# Side-chain swaps in a nanobody against a Pandoraea TonB family protein

The target was a TonB family protein from Pandoraea.

Target sequence: MKLDDDKLATVFCQTPKPIYPREWADAGERGVVKILLVVSASEGVVDAKVEKSSGFSRLDAVALASAKTVRCEVKGDASPVQRFAVSMPMTFDFQ

Starting nanobody, numbered sequentially along the chain: QVQLQESGGGLVQPGGSLRLSCAASGTDFSKLNMGWYRQAPGKERELVASIFSNGYTIYAESVEGRFTISRDNVKNTLYLQMNSLKPEDTAMYYCRDITRKSWGQGTQVTVSS

Folding the sequences together gives this model.
Amino acid sequence: MKLDDDKLATVFCQTPKPIYPREWADAGERGVVKILLVVSASEGVVDAKVEKSSGFSRLDAVALASAKTVRCEVKGDASPVQRFAVSMPMTFDFQ
Amino acid sequence: QVQLQESGGGLVQPGGSLRLSCAASGTDFSKLNMGWYRQAPGKERELVASIFSNGYTIYAESVEGRFTISRDNVKNTLYLQMNSLKPEDTAMYYCRDITRKSWGQGTQVTVSS
Repeated sequence: MKLDDDKLATVFCQTPKPIYPREWADAGERGVVKILLVVSASEGVVDAKVEKSSGFSRLDAVALASAKTVRCEVKGDASPVQRFAVSMPMTFDFQ
Repeated sequence: QVQLQESGGGLVQPGGSLRLSCAASGTDFSKLNMGWYRQAPGKERELVASIFSNGYTIYAESVEGRFTISRDNVKNTLYLQMNSLKPEDTAMYYCRDITRKSWGQGTQVTVSS
């Protein structure tokens, strides 16, 4: 028996837009912060933490703060209480 | 049309490790959202981990911290590193192109003493 695609679980999260002041970019603070989110259909984002630091504490802090506001959808055939871990990279680059 | 070929399954003791590979062909792999699913006997197929083209990774909470999904866009290959394996990880593991909704044939992982 093969399940159709609308019965399989999929997790989608909005891409956050963290604050990135020009002063930080001018000071050479850039890189990628990886944030780990825990999500479920019934609770949304239930936990967030820095999984991998950029090497710059204030980039990490704004990345984490931005990630806590992210909305995620769990689509498909997952129990409402089933939890998923989402690793979310956020790139800080002066462009 | 994407063609997917899994490999790397086998018999392993509890606490052991395996690395699954999935070779993809027939499309621009770097733009695909890819995933690993598993199906144990008598159970429904479930998401284990996925990796999106934008770099997001998703894990079932039951495998988080033990399994790592990754991709090599030069080799068009999806990987699943499985550490600290438990008997409950025993299942057929399937590679999936989530974007185009296609499946590989599966590779068996058996965790048993």

None of these binders was made or assayed; all structures and binding effects are predictions.

## Tyrosine 59 to phenylalanine, arginine 96 to asparagine

The first mutant changed tyrosine 59 to phenylalanine and arginine 96 to asparagine, and predicted affinity fell sharply. In the binder's CDR2 loop, Tyr59 had made a backbone-to-backbone hydrogen bond with target Ala85, while Arg96 in CDR3 had formed a salt bridge with target Asp5. The mutant could not be placed reliably on the target. Losing the charge pair was a plausible cause, though this mutant alone could not separate the swaps.

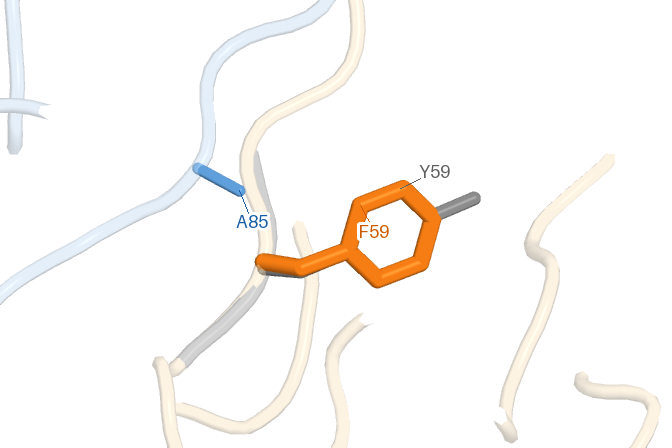
Tyrosine 59 to phenylalanine, overlaid on the earlier pose near target Ala85, with the old side chain gray, the new one orange and target residues blue. Throughout, dashed lines are the polar contacts of just the one model drawn; the text counts only contacts that most of the models share.

## Isoleucine 58 to tryptophan, lysine 101 to histidine

Swapping isoleucine 58 to tryptophan and lysine 101 to histidine gave far lower predicted affinity than the start. Ile58 in CDR2 had rested on a hydrophobic patch of target Val11, Phe84 and Val86, and Lys101 in CDR3 had grazed target Asp5. No dependable complex emerged. Tryptophan may have been too bulky for the patch, but the lysine swap could also have been responsible.

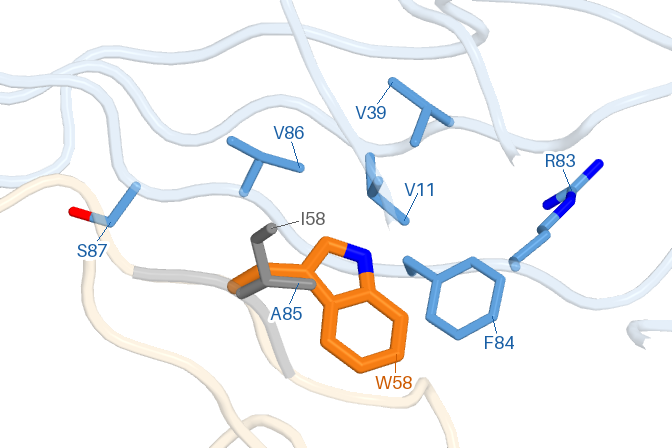
Isoleucine 58 to tryptophan, overlaid on the earlier pose among target Val11, Phe84 and Val86.

## Lysine 101 to phenylalanine

With lysine 101 to phenylalanine as the only swap, predicted affinity fell steeply. The lysine had made only marginal contact with target Asp5, yet the mutant's binding position was uncertain. A positive charge probably suited this acidic stretch of target helix better than a nonpolar ring.

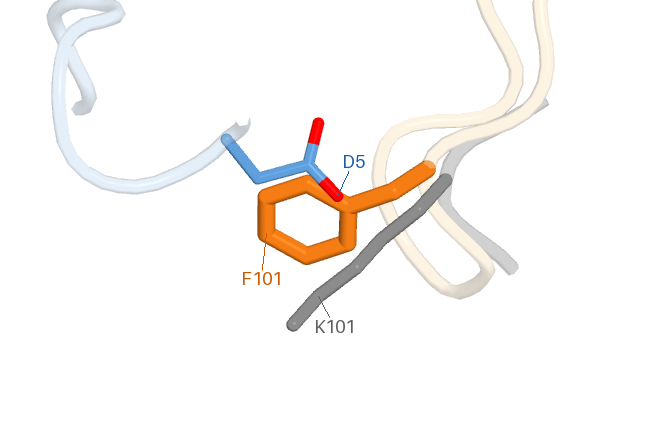
Lysine 101 to phenylalanine, overlaid on the earlier pose beside target Asp5.

## Tyrosine 59 to phenylalanine

Tyrosine 59 to phenylalanine was tried alone, and predicted affinity rose, making this mutant the working design. The backbone hydrogen bond to target Ala85 persisted, so that contact did not explain why removing the hydroxyl helped. The result did point to arginine 96 to asparagine as the damaging swap in the first mutant.

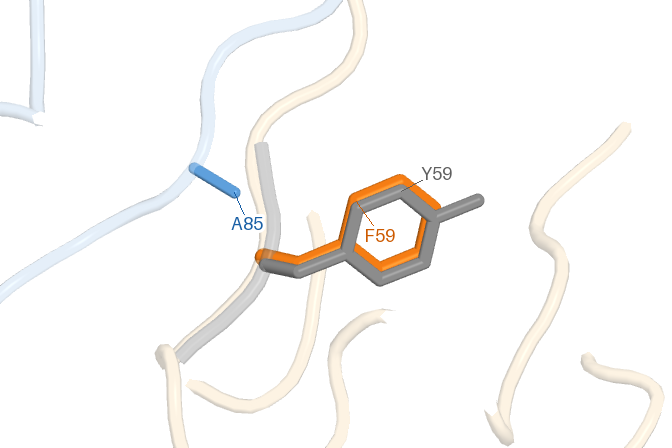
Tyrosine 59 to phenylalanine beside target Ala85.

## Tyrosine 56 to isoleucine, phenylalanine 59 to isoleucine

Combining tyrosine 56 to isoleucine with phenylalanine 59 to isoleucine left predicted affinity much lower than in the working design. Tyr56 in CDR2 had lain against target Cys13, Met88 and Pro89, and binder Phe59 had held the backbone bond to target Ala85. With both aromatic rings gone, there was no trustworthy pose from which to judge either swap.

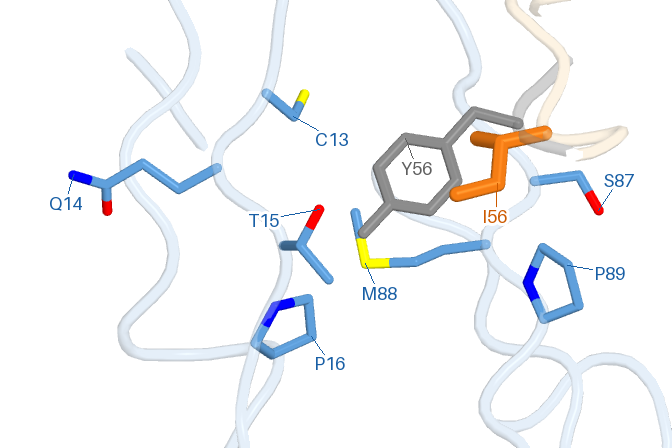
Tyrosine 56 to isoleucine, overlaid on the earlier pose near target Cys13, Met88 and Pro89.

## Arginine 96 to tyrosine, lysine 101 to glycine

The next mutant carried arginine 96 to tyrosine and lysine 101 to glycine, and its predicted affinity fell a long way. In the working design, binder Arg96 and Lys101 formed salt bridges with target Asp5 and Asp6, respectively. Neither replacement could supply a positive charge, which may be why the mutant found no convincing fit.

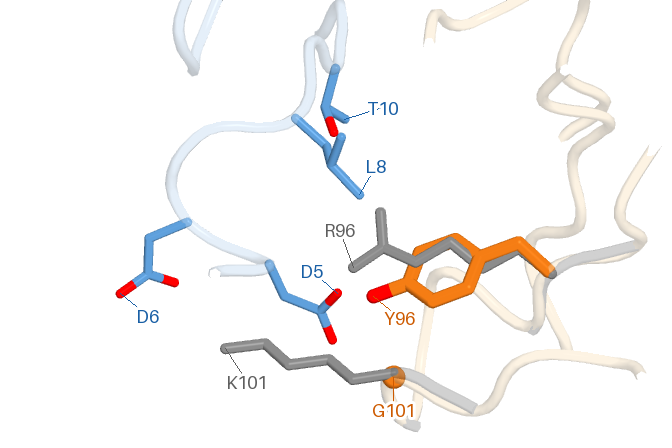
Arginine 96 to tyrosine and lysine 101 to glycine, overlaid on the earlier pose near target Asp5 and Asp6.

## Tyrosine 56 to histidine, arginine 96 to asparagine

When tyrosine 56 to histidine was paired with arginine 96 to asparagine, predicted affinity was far lower. The swaps put a smaller, polar ring where tyrosine had met target Cys13, Met88 and Pro89, and removed the charge facing target Asp5. The pose was unreliable. Asparagine at binder position 96 had already appeared harmful, so histidine's own effect remained unknown.

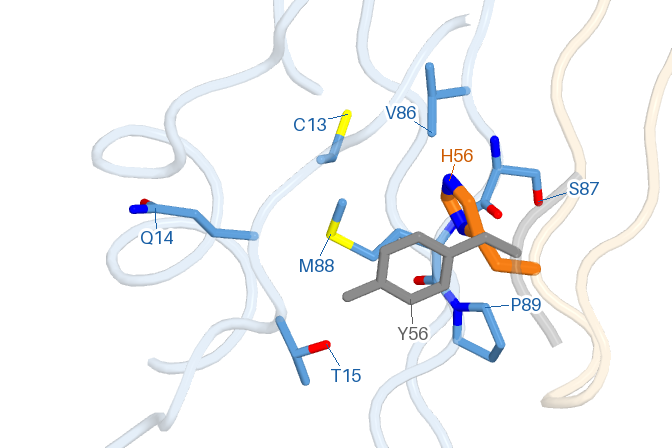
Tyrosine 56 to histidine, overlaid on the earlier pose near target Cys13, Met88 and Pro89.

## Isoleucine 58 to glutamate, phenylalanine 59 to isoleucine

Changing isoleucine 58 to glutamate and phenylalanine 59 to isoleucine brought a large fall in predicted affinity. No clear binding mode remained. Burying a carboxylate against target Val11, Phe84 and Val86 would be expected to cost energy, although binder Ile59 had also featured in an earlier steep fall and may have contributed.

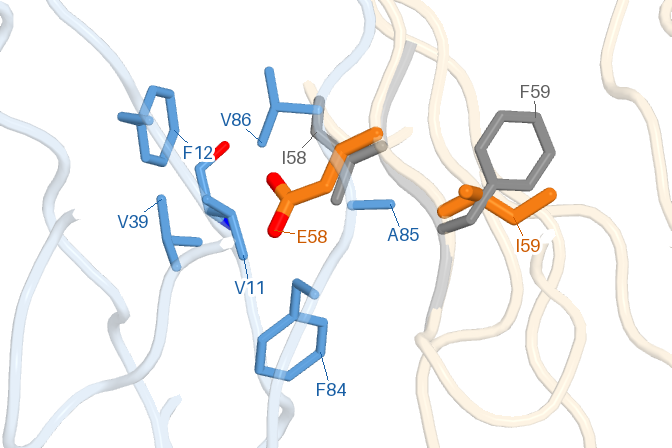
Isoleucine 58 to glutamate and phenylalanine 59 to isoleucine, overlaid on the earlier pose near target Val11, Phe84, Ala85 and Val86.

## Tyrosine 56 to glycine

After the single swap of tyrosine 56 to glycine, predicted affinity was lower. The ring's packing against target Cys13, Met88 and Pro89 gave way to faint contact with target Ser87 and Pro89. Having no side chain, glycine probably left this largely nonpolar surface uncovered.

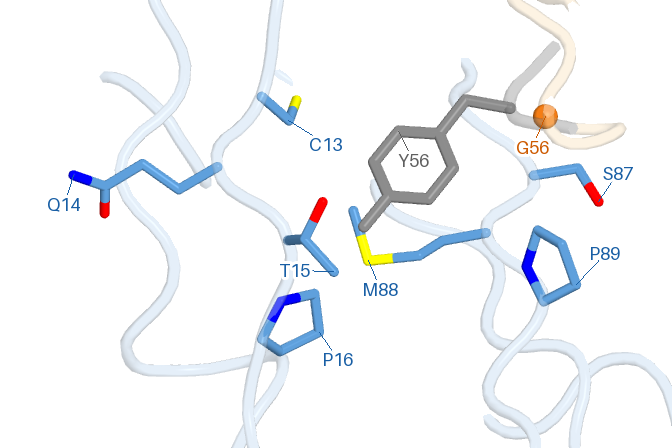
Tyrosine 56 to glycine near target Cys13, Ser87, Met88 and Pro89.

## Isoleucine 58 to valine

Swapping isoleucine 58 to valine produced a large rise in predicted affinity. Valine, one carbon smaller, touched the same target residues: Val11, Phe84 and Val86. It may have fitted more easily in this version of the loop, but the contacts did not account for so large a gain. The working design now carried Val58 and Phe59.

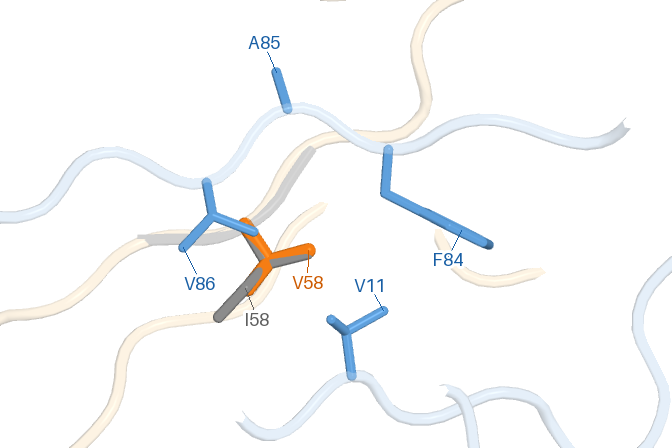
Isoleucine 58 to valine among target Val11, Phe84 and Val86.

## Phenylalanine 59 to glutamate

With phenylalanine 59 to glutamate, predicted affinity fell sharply. The backbone hydrogen bond to target Ala85 survived, so that contact offered no explanation. An aromatic side chain may have supported the binder's own strand in a way that a flexible, charged one could not.

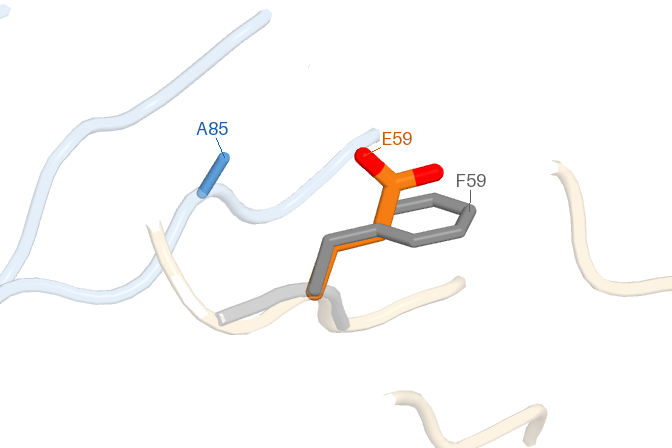
Phenylalanine 59 to glutamate beside target Ala85.

## Tyrosine 56 to isoleucine, threonine 57 to glutamate

Together, tyrosine 56 to isoleucine and threonine 57 to glutamate gave higher predicted affinity, and both joined the working design. Binder Tyr56 had by then been contacting target Met88 and Pro89, of which isoleucine kept only Met88. Binder Glu57 retained threonine's backbone hydrogen bond with target Ser87, and nearby Asn54 in CDR2 gained a hydrogen bond to target Thr15.

A small adjustment of the loop may have outweighed the reduced packing, though neither swap could be credited alone. Acceptance of Ile56 here also cast more suspicion on its earlier partner in the binder, Ile59.

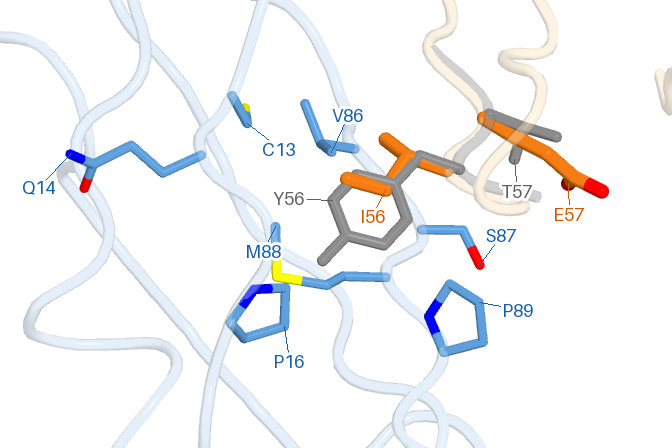
Tyrosine 56 to isoleucine and threonine 57 to glutamate near target Ser87, Met88 and Pro89.

## Glycine 55 to isoleucine

Glycine 55 to isoleucine, also in CDR2, made predicted affinity fall steeply. Both residues only brushed target Ser87 and Pro89, but their neighbours suffered: binder Asn54 lost its bond to target Thr15, binder Ile56 left target Met88, and binder Val58 left target Phe84. Glycine probably allowed a backbone turn that a bulky, branched residue could not adopt.

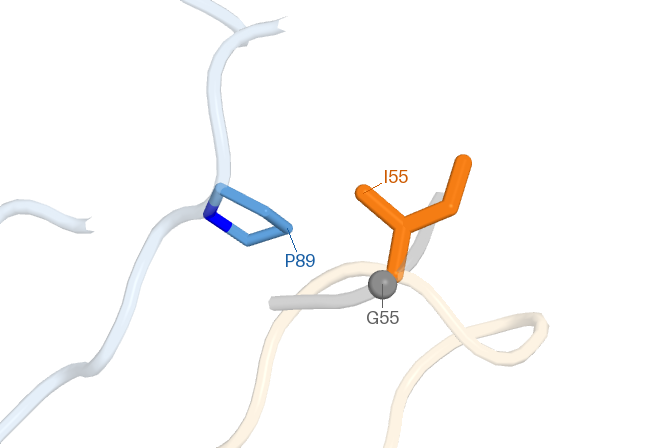
Glycine 55 to isoleucine beside target Pro89.

## Valine 58 to isoleucine

Reverting valine 58 to isoleucine left predicted affinity about the same, and the working design kept valine. Either side chain covered target Val11, Phe84 and Val86. Valine's earlier advantage thus seemed to depend on its surroundings, since binder positions 56 and 57 had changed in between.

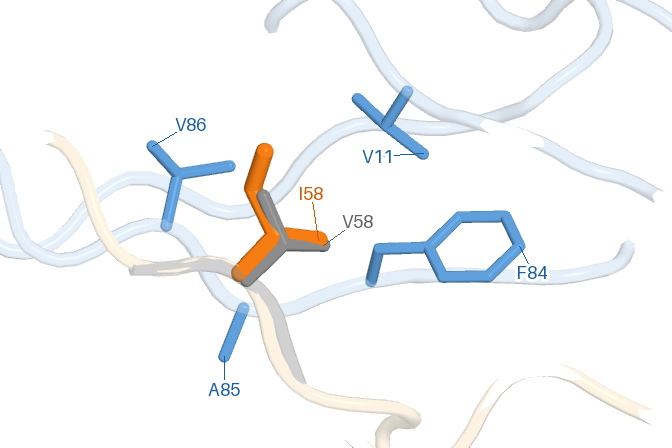
Valine 58 to isoleucine among target Val11, Phe84 and Val86.

## Valine 58 to proline

For valine 58 to proline, predicted affinity was essentially unchanged. Proline stayed against target Val11 but gave up target Phe84 and Val86. Meanwhile, binder Ile56 reached target Cys13, and Glu64 in the binder's framework reached target Leu36, perhaps offsetting the loss. Valine remained in the working design.

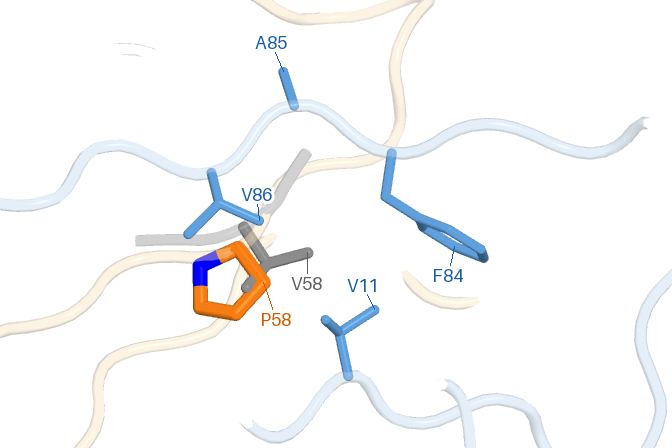
Valine 58 to proline near target Val11, Phe84 and Val86.

## Asparagine 54 to glutamine, lysine 101 to tyrosine

A mutant with asparagine 54 to glutamine and lysine 101 to tyrosine had lower predicted affinity. The longer glutamine merely skimmed target Thr15, losing the hydrogen bond. Tyrosine still leaned on target Asp5 but could not replace the salt bridge to target Asp6. Binder Arg96 gained packing against target Asp5, while binder Tyr37 lost its hydrogen bond to target Thr10. The lost polar contacts probably explained the fall, with each swap's share unresolved.

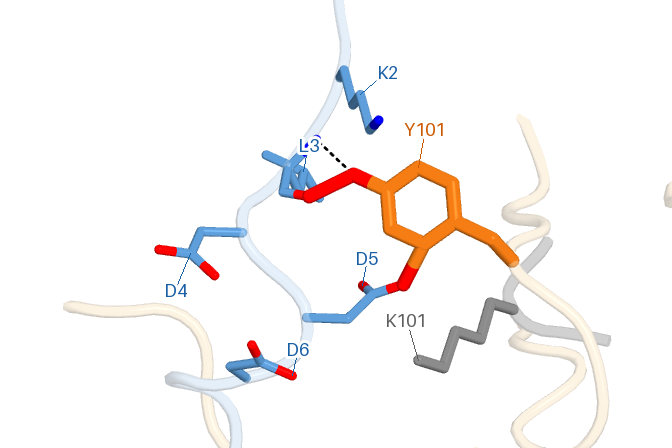
Lysine 101 to tyrosine near target Asp5 and Asp6.

## The resulting design

The best design combined tyrosine 56 to isoleucine, threonine 57 to glutamate, isoleucine 58 to valine and tyrosine 59 to phenylalanine. Its predicted affinity was far higher than that of the start, and its interface was modelled with confidence.

Final sequence: QVQLQESGGGLVQPGGSLRLSCAASGTDFSKLNMGWYRQAPGKERELVASIFSNGIEVFAESVEGRFTISRDNVKNTLYLQMNSLKPEDTAMYYCRDITRKSWGQGTQVTVSS

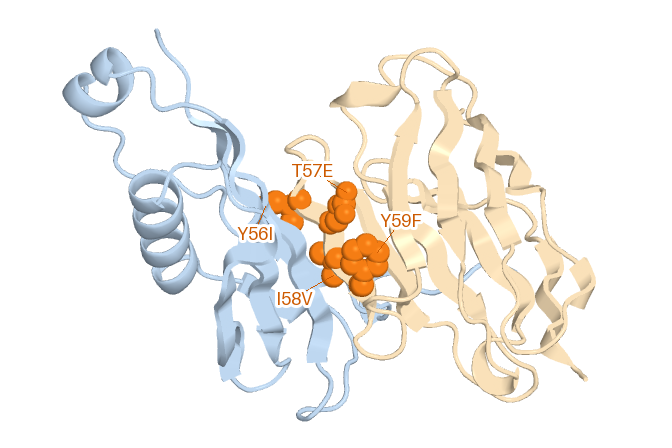
The whole final complex, with the target pale blue, the binder pale orange and the side chains that differ from the start as orange spheres.

## What this target wants from a binder

The predictions favored a binder that paired backbone to backbone with a target strand, joining binder positions 57, 59 and 61 to target Ser87, Ala85 and Arg83. Side chains still mattered along this stretch. Binder position 59 did best with phenylalanine, and position 58 suited a compact hydrophobic residue facing target Val11, Phe84 and Val86, with valine, isoleucine and proline comparable in the final setting. Binder position 56 favored a side chain able to reach target Met88, such as isoleucine when accompanied by Glu57. Binder Gly55 appeared to preserve the loop shape that let Asn54 bond to target Thr15.

In CDR3, the predictions favored positive Arg96 and Lys101 opposite target Asp5 and Asp6. The unvaried framework also contributed: binder Tyr37, Arg45 and Trp103 gathered around target Leu8, and binder Leu47 met target Phe84.

The swaps to avoid, by these predictions, were those that removed either of those CDR3 charges, put a bulky residue at binder position 55, stripped the side chain from 56 or placed glutamate at 59. Tryptophan or glutamate at 58 and isoleucine at 59 also looked unfavorable, although each was tried only alongside another swap.